# Side-chain changes in an antibody Fv against a DUF3219 protein

The starting design was an antibody Fv modelled against a DUF3219 domain-containing protein from Bacillales, sitting across a helical patch and the strands beside it.

Target sequence: MVKEMKLNDHTFELTGFEEREENGRLVVSVKFNVTSEEYHDVTTLLYEEVFNISVPEKDMKFKGVITNYLTSLDNLYEDGQTGEYQVTFTEIE

Starting design: VH: QVQLQQSGPRLVRPSQTLSLTCAISGDSLSSFLVIWNWIRQSPSRGLEWLGYTLQFPYPKNDYAVSVKSRITVNPDTSRNQFTLQLNSVTPEDTALYYCARYSPSGAFDYWGQGTLVTVSS VL: QSALTQPASVSGSPGQSITISCTGTSSLIGDNDYISWYQQHPDKAPKVLLYYVYLRASGVSSRFSGSKSGNTASLTISGLQAEDQADYHCSSKASGIKKVFGGGTKLTVL

Here is the predicted structure of the unmutated complex.
Amino acid sequence: MVKEMKLNDHTFELTGFEEREENGRLVVSVKFNVTSEEYHDVTTLLYEEVFNISVPEKDMKFKGVITNYLTSLDNLYEDGQTGEYQVTFTEIE
Amino acid sequence: QVQLQQSGPRLVRPSQTLSLTCAISGDSLSSFLVIWNWIRQSPSRGLEWLGYTLQFPYPKNDYAVSVKSRITVNPDTSRNQFTLQLNSVTPEDTALYYCARYSPSGAFDYWGQGTLVTVSS
Amino acid sequence: QSALTQPASVSGSPGQSITISCTGTSSLIGDNDYISWYQQHPDKAPKVLLYYVYLRASGVSSRFSGSKSGNTASLTISGLQAEDQADYHCSSKASGIKKVFGGGTKLTVL
Repeated sequence: MVKEMKLNDHTFELTGFEEREENGRLVVSVKFNVTSEEYHDVTTLLYEEVFNISVPEKDMKFKGVITNYLTSLDNLYEDGQTGEYQVTFTEIE
Repeated sequence: QVQLQQSGPRLVRPSQTLSLTCAISGDSLSSFLVIWNWIRQSPSRGLEWLGYTLQFPYPKNDYAVSVKSRITVNPDTSRNQFTLQLNSVTPEDTALYYCARYSPSGAFDYWGQGTLVTVSS
Repeated sequence: QSALTQPASVSGSPGQSITISCTGTSSLIGDNDYISWYQQHPDKAPKVLLYYVYLRASGVSSRFSGSKSGNTASLTISGLQAEDQADYHCSSKASGIKKVFGGGTKLTVL
């Protein structure tokens, strides 16, 4: 299973990875956990709209935008909590 | 389908507070990575971004420098709506006011119907 | 005064192509690809046409295209139609997640 993704300059350890093609474009869906300590920085990164995405294990690099997202964030404001982000990136040229 | 429905008075006297409400249906004010905005339009200024509220990861607001001392945007998650308050208005604040959703992919993709507010004695 | 400069008006005839410019600084345009375009008919709210310089929003005709050269972004409408008569606005991402708009361009179809 693919375990690593880079968004811009940030590395994420993946708990899920799917790739597919839609309308001639690469679509990548990922899952990763976010701790309460990481919460602010990770979420602030995701507001950058357009991302340089790298998946070294697949020799994959592309520029993409977020086209779908889900989160199971309950109380990440409390220390020691972990949430799951599910994010879908669609390739732009 | 996402819809933004605006309400509020159309006539406000100088020195008073302009207050408008934007009610959201088909989406949540607390949606992940979505930004909720107020924008106004006048013949002399065109479209002018005023400020936003967002709820994720923490509630946060920010405002245009030109109005920062007079503006507040108030989210109300229980009613799924957000309000604009602009204090100490003058005739220069006469404009067509819009609320708008800014999507994670990088555009204002849904707009309210607009509310023309006249500031006059 | 808008930080993004658009011509106040442009005109064209049915079937022609026209281009609307949006000029700013390197931070707003030249080195910034967070540029979007909006069409606004009279008495209507703006409607998104393009984002990220050239990507079309869902349902937008391929007659609308976008590009950027230097500090100028451009919206091009090919095969001009009467219903294209409207105001057109560019927008860019300023510092943080703040937004700016151009002054708007009135397109007249003659």

VH covered an aromatic-rich surface around target Tyr39, Tyr47 and Tyr69. VL lay over target Glu48, Val50 and Ile92, and both chains reached target Glu49. Numbering is sequential along each chain.

None of these binders was made or tested, so all structures and binding effects are computed predictions. Each step was compared with the parent sequence, meaning the best design up to that point.

## 1. VH Y102A / VL Y34A

VH Tyr102 hydrogen-bonded to target Glu49, while VL Tyr34 lay against target Glu48, Glu49 and Val50 and bonded to the Glu48 backbone. Introduced into the parent sequence, the two alanines produced no net change in predicted binding.

Both positions lost nearly all contact, but VL Asp33 gained a salt bridge to target Lys63. Such adjustments may have compensated, or the mutations may have had opposing effects. Neither was kept.

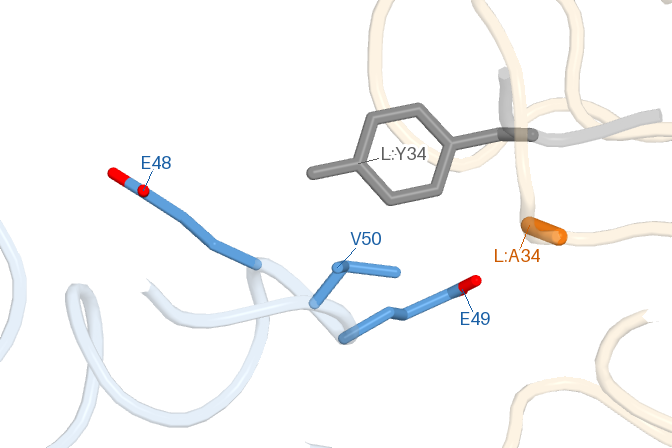
VL Y34A, with the old side chain in gray, the new one in orange, and target Glu48, Glu49 and Val50 in blue. Throughout, dashed lines are the polar contacts of just the one model drawn; the description keeps to bonds found in a majority of the models.

## 2. VH F56D/Y102V

VH Phe56 touched target Tyr39, Thr43, Leu73 and Tyr85 and made a backbone hydrogen bond with Tyr47; VH Tyr102 bonded to target Glu49. When binding was modelled for this variant, the result was a loss relative to the parent.

No reliable binding geometry emerged, and the pair was dropped. Aspartate probably suited that largely nonpolar patch poorly, though the valine may have contributed.

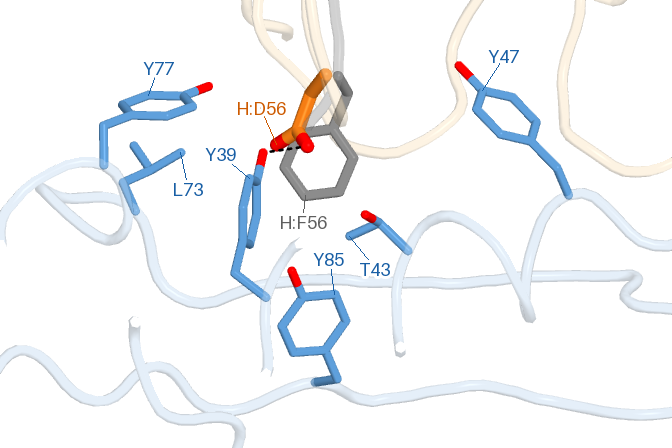
VH F56D among target Tyr39, Thr43, Tyr47, Leu73, Tyr77 and Tyr85.

## 3. VH F32M/L33M

VH Phe32 rested against target Leu46, Tyr69, Thr71 and Tyr85, and VH Leu33 against target Leu46 and Tyr47. With both methionines introduced, the complex was predicted to be weaker.

The variant could not be placed with confidence and was set aside. Since methionine is also hydrophobic, shape or rigidity probably mattered at one or both positions.

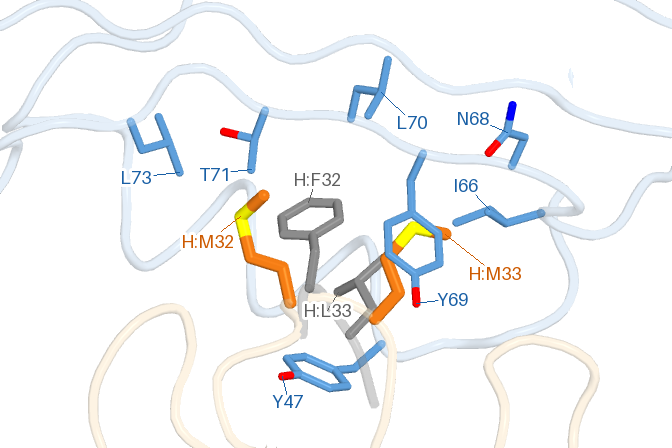
VH F32M/L33M laid onto the parent's pose, near target residues including Tyr47, Tyr69 and Thr71.

## 4. VL K93R

VL Lys93 formed a salt bridge with target Glu49. The short version for K93R: likely no change.

Arginine kept that bridge and added both a salt bridge and a backbone hydrogen bond to target Glu48. Meanwhile, VH Tyr58 and VL Leu55 lost packing, which may have offset the additions. The parent kept its lysine.

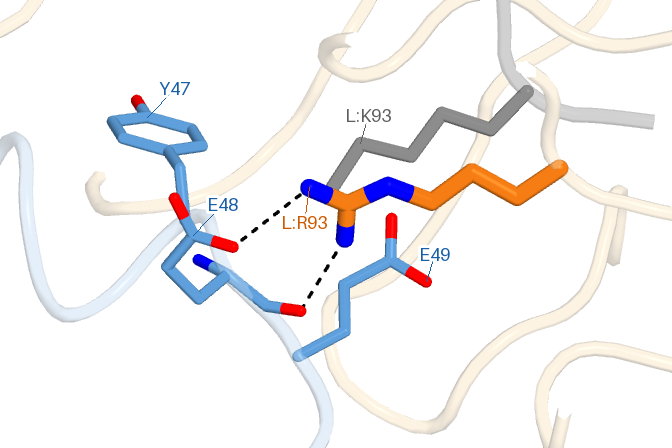
VL K93R beside target Tyr47, Glu48 and Glu49.

## 5. VL Y54S

VL Tyr54 only grazed target Ile92 and Glu93. Placed in the parent sequence, Y54S left predicted binding about where it was.

Serine made no lasting contact, and there was presumably little to lose at this edge of the interface. The tyrosine stayed.

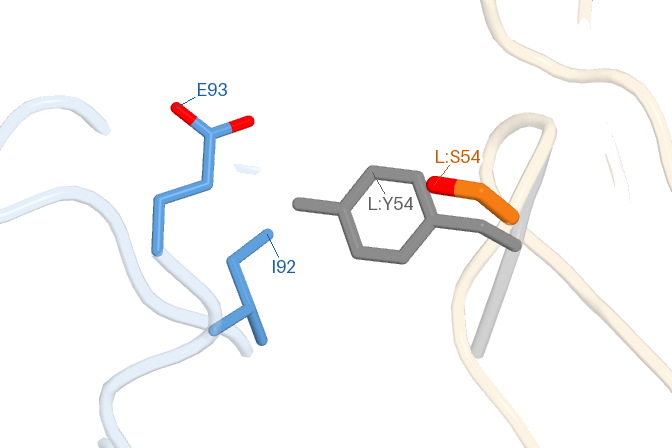
VL Y54S near target Ile92 and Glu93.

## 6. VH L33E/Y58N

VH Leu33 contacted target Leu46 and Tyr47, and VH Tyr58 leaned on target Tyr39, His40 and Tyr77. For this variant, the computed result was a large loss of binding relative to the parent.

There was no trustworthy pose to inspect. A charge beside nonpolar residues and the removal of an aromatic ring were both plausible costs. The pair was discarded.

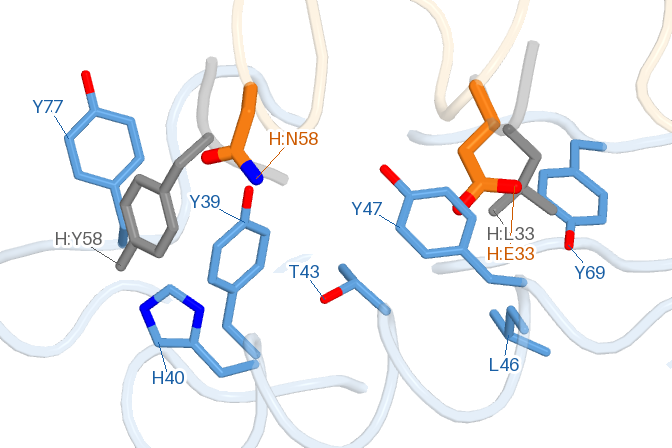
VH L33E/Y58N with target residues including Tyr39, His40, Leu46, Tyr47 and Tyr77.

## 7. VL I97M

VL Ile97 just brushed target Tyr47. When I97M was introduced, the modelled complex was about as tight as before.

The longer methionine did settle against Tyr47, but this peripheral contact apparently added little. The parent was retained.

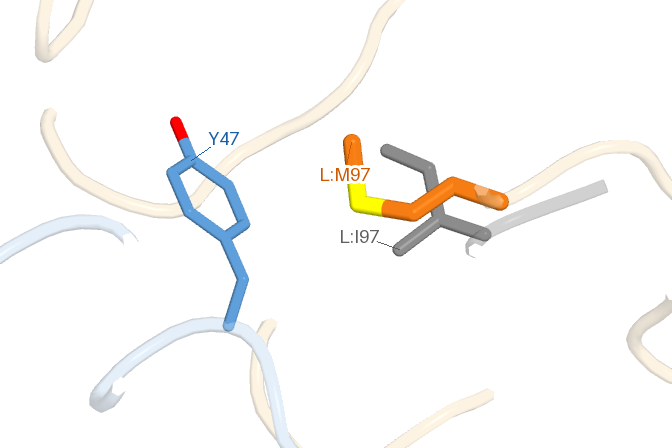
VL I97M next to target Tyr47.

## 8. VL L55D

VL Leu55 sat against target Ile92. In brief, L55D likely meant much worse binding.

The binding mode became uncertain, and the mutation was dropped. Aspartate cannot replace leucine's hydrophobic contact, and it may also have been repelled by neighbouring target Glu93.

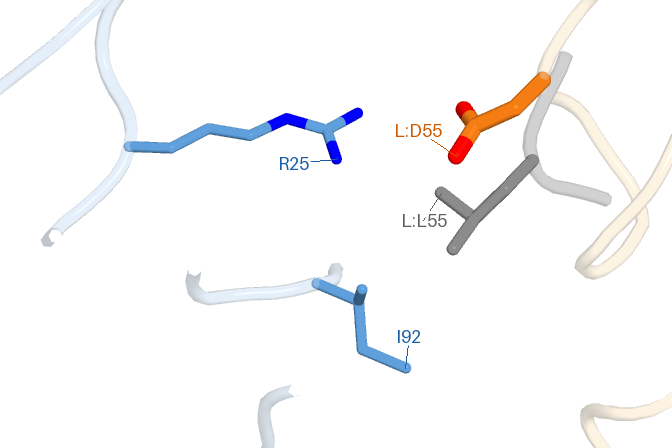
VL L55D with target Arg25 and Ile92.

## 9. VH L33S/Y58K

VH Leu33 met target Leu46 and Tyr47, while VH Tyr58 met target Tyr39, His40 and Tyr77. Put into the parent sequence, serine and lysine together produced a predicted loss in binding.

No dependable pose was found, and the parent stood. As in step 6, giving up hydrophobic packing was a likely cause, but the two positions could not be separated.

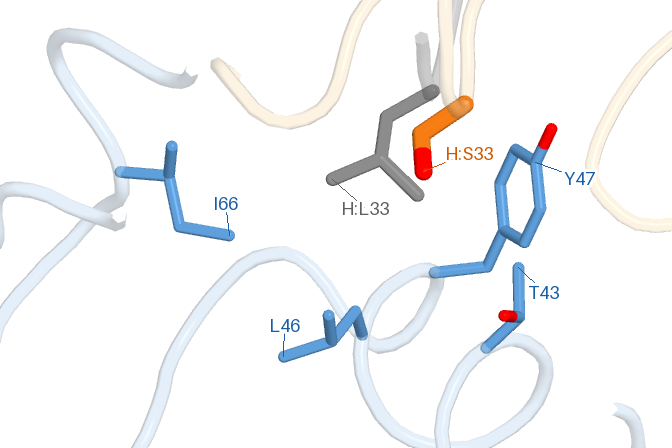
VH L33S laid onto the parent's pose, with target Thr43, Leu46, Tyr47 and Ile66.

## 10. VH F56T / VL L55W

VH Phe56 occupied the patch around target Tyr39 and Leu73, and VL Leu55 covered target Ile92. Binding was computed for the double variant, and it fell far below that of the parent.

Its placement was unresolved. Threonine may have been too small, tryptophan too bulky, or both. Neither went forward.

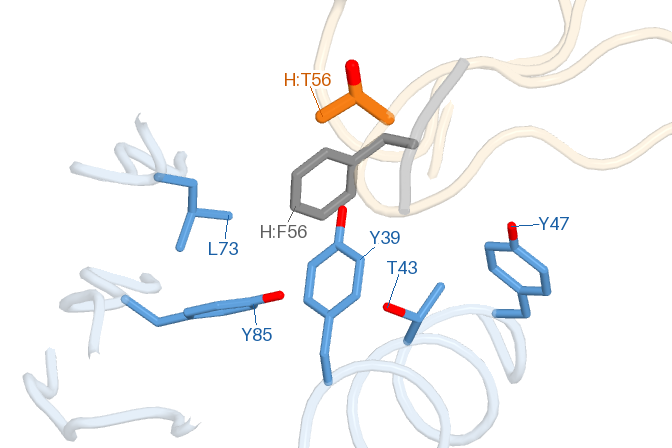
VH F56T among target Tyr39, Thr43, Tyr47, Leu73 and Tyr85.

## 11. VL Y34S

VL Tyr34 spanned target Glu48, Glu49 and Val50, hydrogen-bonding to the Glu48 backbone. When Y34S was introduced, the predicted complex was much tighter, and this variant became the parent sequence.

Serine hydrogen-bonded to target Glu49. Elsewhere, VH Phe32 reached target Thr43, VH Pro57 reached target His40, and VL Asp33 paired with target Lys63. Removing the ring may have let the Fv seat better while leaving a hydroxyl for the carboxylate. The alanine in step 1 was also small, but it lacked that hydroxyl and came with the loss of VH Tyr102.

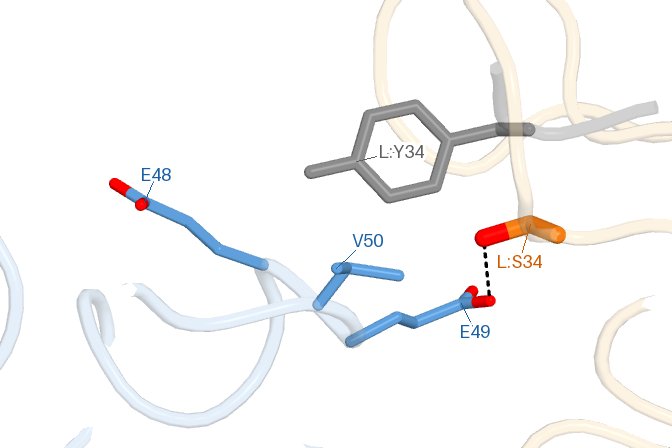
VL Y34S beside target Glu48, Glu49 and Val50.

## 12. VL D33S/K93R

In the new parent, VL Asp33 formed a salt bridge with target Lys63, and VL Lys93 touched target Glu49 and bonded to the Glu48 backbone. The short version for D33S/K93R: likely better binding. Both mutations were carried forward.

Serine contacted target Val50 and hydrogen-bonded to target Glu93. Arginine formed a salt bridge with target Glu49 and bonded to the backbone of Tyr47 and Glu48, a role suited to its several hydrogen-bond donors. K93R alone had been neutral in step 4, so any benefit from it probably depended on the surrounding changes.

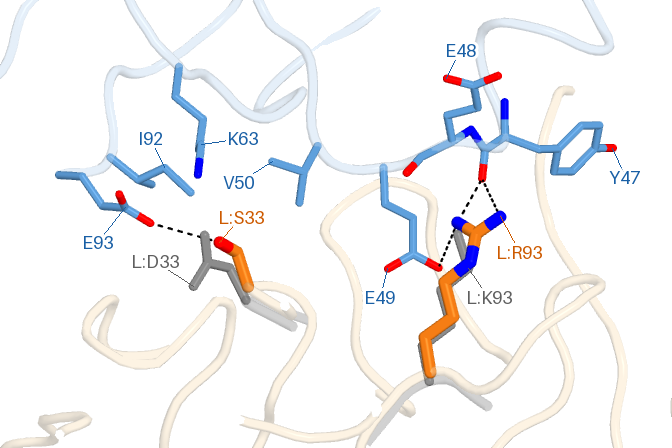
VL D33S/K93R with target residues including Tyr47, Glu48, Glu49, Val50, Lys63 and Glu93.

## 13. VH F56Y / VL S33D

VH Phe56 now touched target Tyr39 and kept its backbone bond with Tyr47; VL Ser33 contacted target Val50 and Glu93. Added to the parent sequence, the pair produced no net change in expected binding.

Tyrosine preserved the backbone bond but not the Tyr39 contact. Aspartate regained the bridge to target Lys63 while sitting near the like charge of target Glu93, so attraction and repulsion may have balanced. Neither mutation was adopted.

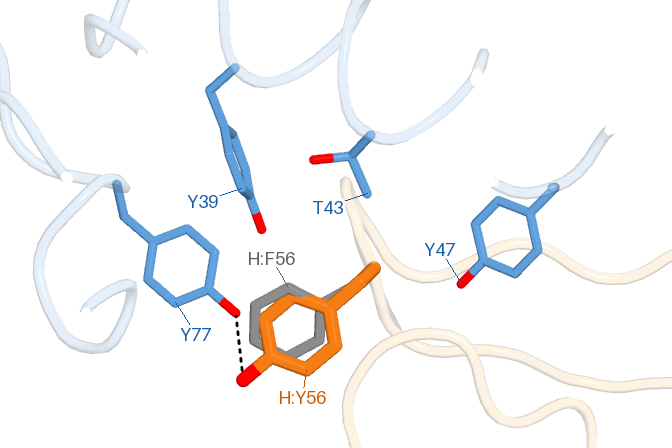
VH F56Y near target Tyr39, Thr43, Tyr47 and Tyr77.

## 14. VH I35F

VH Ile35 pressed against target Tyr47. Modelled binding for the I35F variant came out below that of the parent.

Phenylalanine found no stable contact, and VH Phe56 lost its backbone bond with target Tyr47. The larger ring probably did not fit and disturbed the neighbouring loops. Isoleucine stayed.

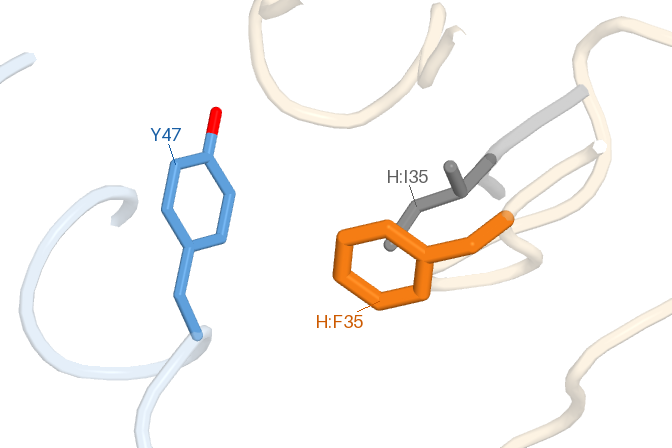
VH I35F beside target Tyr47.

## 15. VH F56N

VH Phe56 engaged target Tyr39 through packing and Tyr47 through a backbone hydrogen bond. With F56N introduced, the complex was predicted to be far weaker.

Asparagine scarcely reached target Tyr47, and VH Ile35 lost its contact there too. Together with the aspartate, threonine and tyrosine variants, this suggested that an aromatic ring held the loop in position. The mutation was rejected.

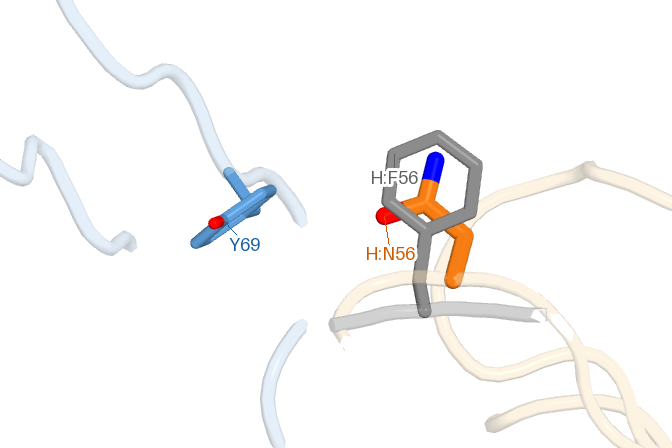
VH F56N, with the parent binder laid onto the new pose and target Tyr69 shown.

## 16. VH P104V

VH Pro104 touched only target Tyr69 in this parent. In short, P104V likely gave better binding, and it was kept.

Valine contacted target Tyr47, Glu49 and Ile66 as well as Tyr69. VH Leu33 and Val34 gained backbone hydrogen bonds with target Tyr47, although VL Ser33 lost its bond to target Glu93. A branched side chain, free of proline's backbone constraint, probably filled this space better.

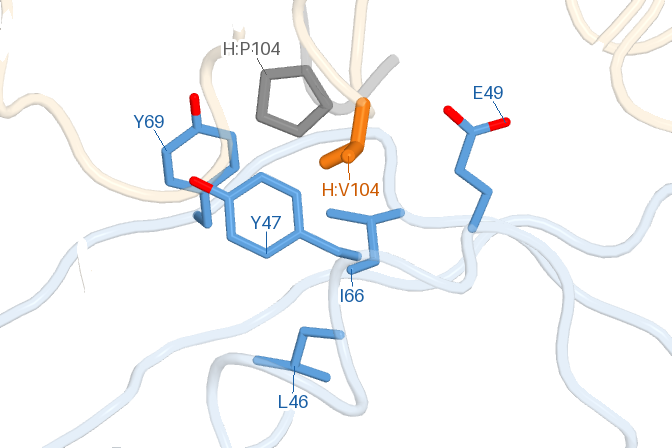
VH P104V among target Leu46, Tyr47, Glu49, Ile66 and Tyr69.

## The best design and what the target wants

The top-ranked variant came from step 16 and carried VH P104V with VL D33S/Y34S/K93R. It was predicted to bind far better than the starting design, with a confidently modelled interface.

Final design: VH: QVQLQQSGPRLVRPSQTLSLTCAISGDSLSSFLVIWNWIRQSPSRGLEWLGYTLQFPYPKNDYAVSVKSRITVNPDTSRNQFTLQLNSVTPEDTALYYCARYSVSGAFDYWGQGTLVTVSS VL: QSALTQPASVSGSPGQSITISCTGTSSLIGDNSSISWYQQHPDKAPKVLLYYVYLRASGVSSRFSGSKSGNTASLTISGLQAEDQADYHCSSRASGIKKVFGGGTKLTVL

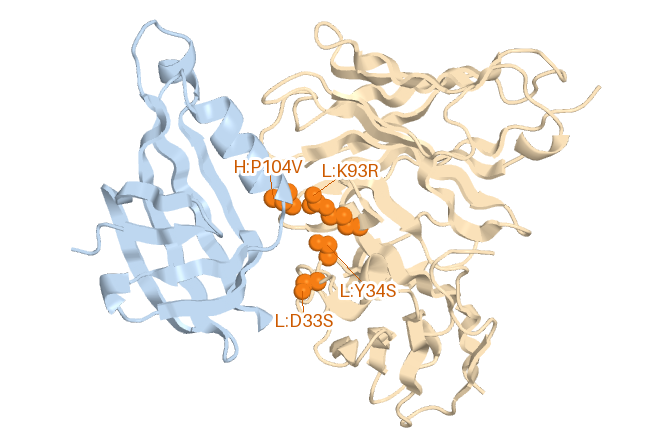
The whole final complex, with the target in pale blue, the binder in pale orange and the side chains that differ from the start as orange spheres.

On the VH side, the predictions favored closely fitting hydrophobic residues around target Tyr47, supplied by Leu33, Ile35, Leu54 and Val104. They also favored an aromatic ring at VH 56, near target Tyr39. VH Phe32 covered target Tyr69 and Tyr85, and VH Tyr58 met target His40, though neither was mutated alone.

Around target Glu49, they favored hydrogen-bond donors and positive charge: a small serine at VL 34, accompanied by VH Tyr102, VL Arg93 and VL Lys99. The arginine improved the ranking only together with VL Ser33. Against target Ile92, leucine remained the preferred residue at VL 55.

The clearest things to avoid were a small polar residue at VH 56, a bulky ring at VH 35 and an acid at VL 55. Every pair that replaced VH Leu33 also lowered predicted binding. Extra local contacts did not always help, and the favored variants added theirs while keeping the VH packing around target Tyr47 intact.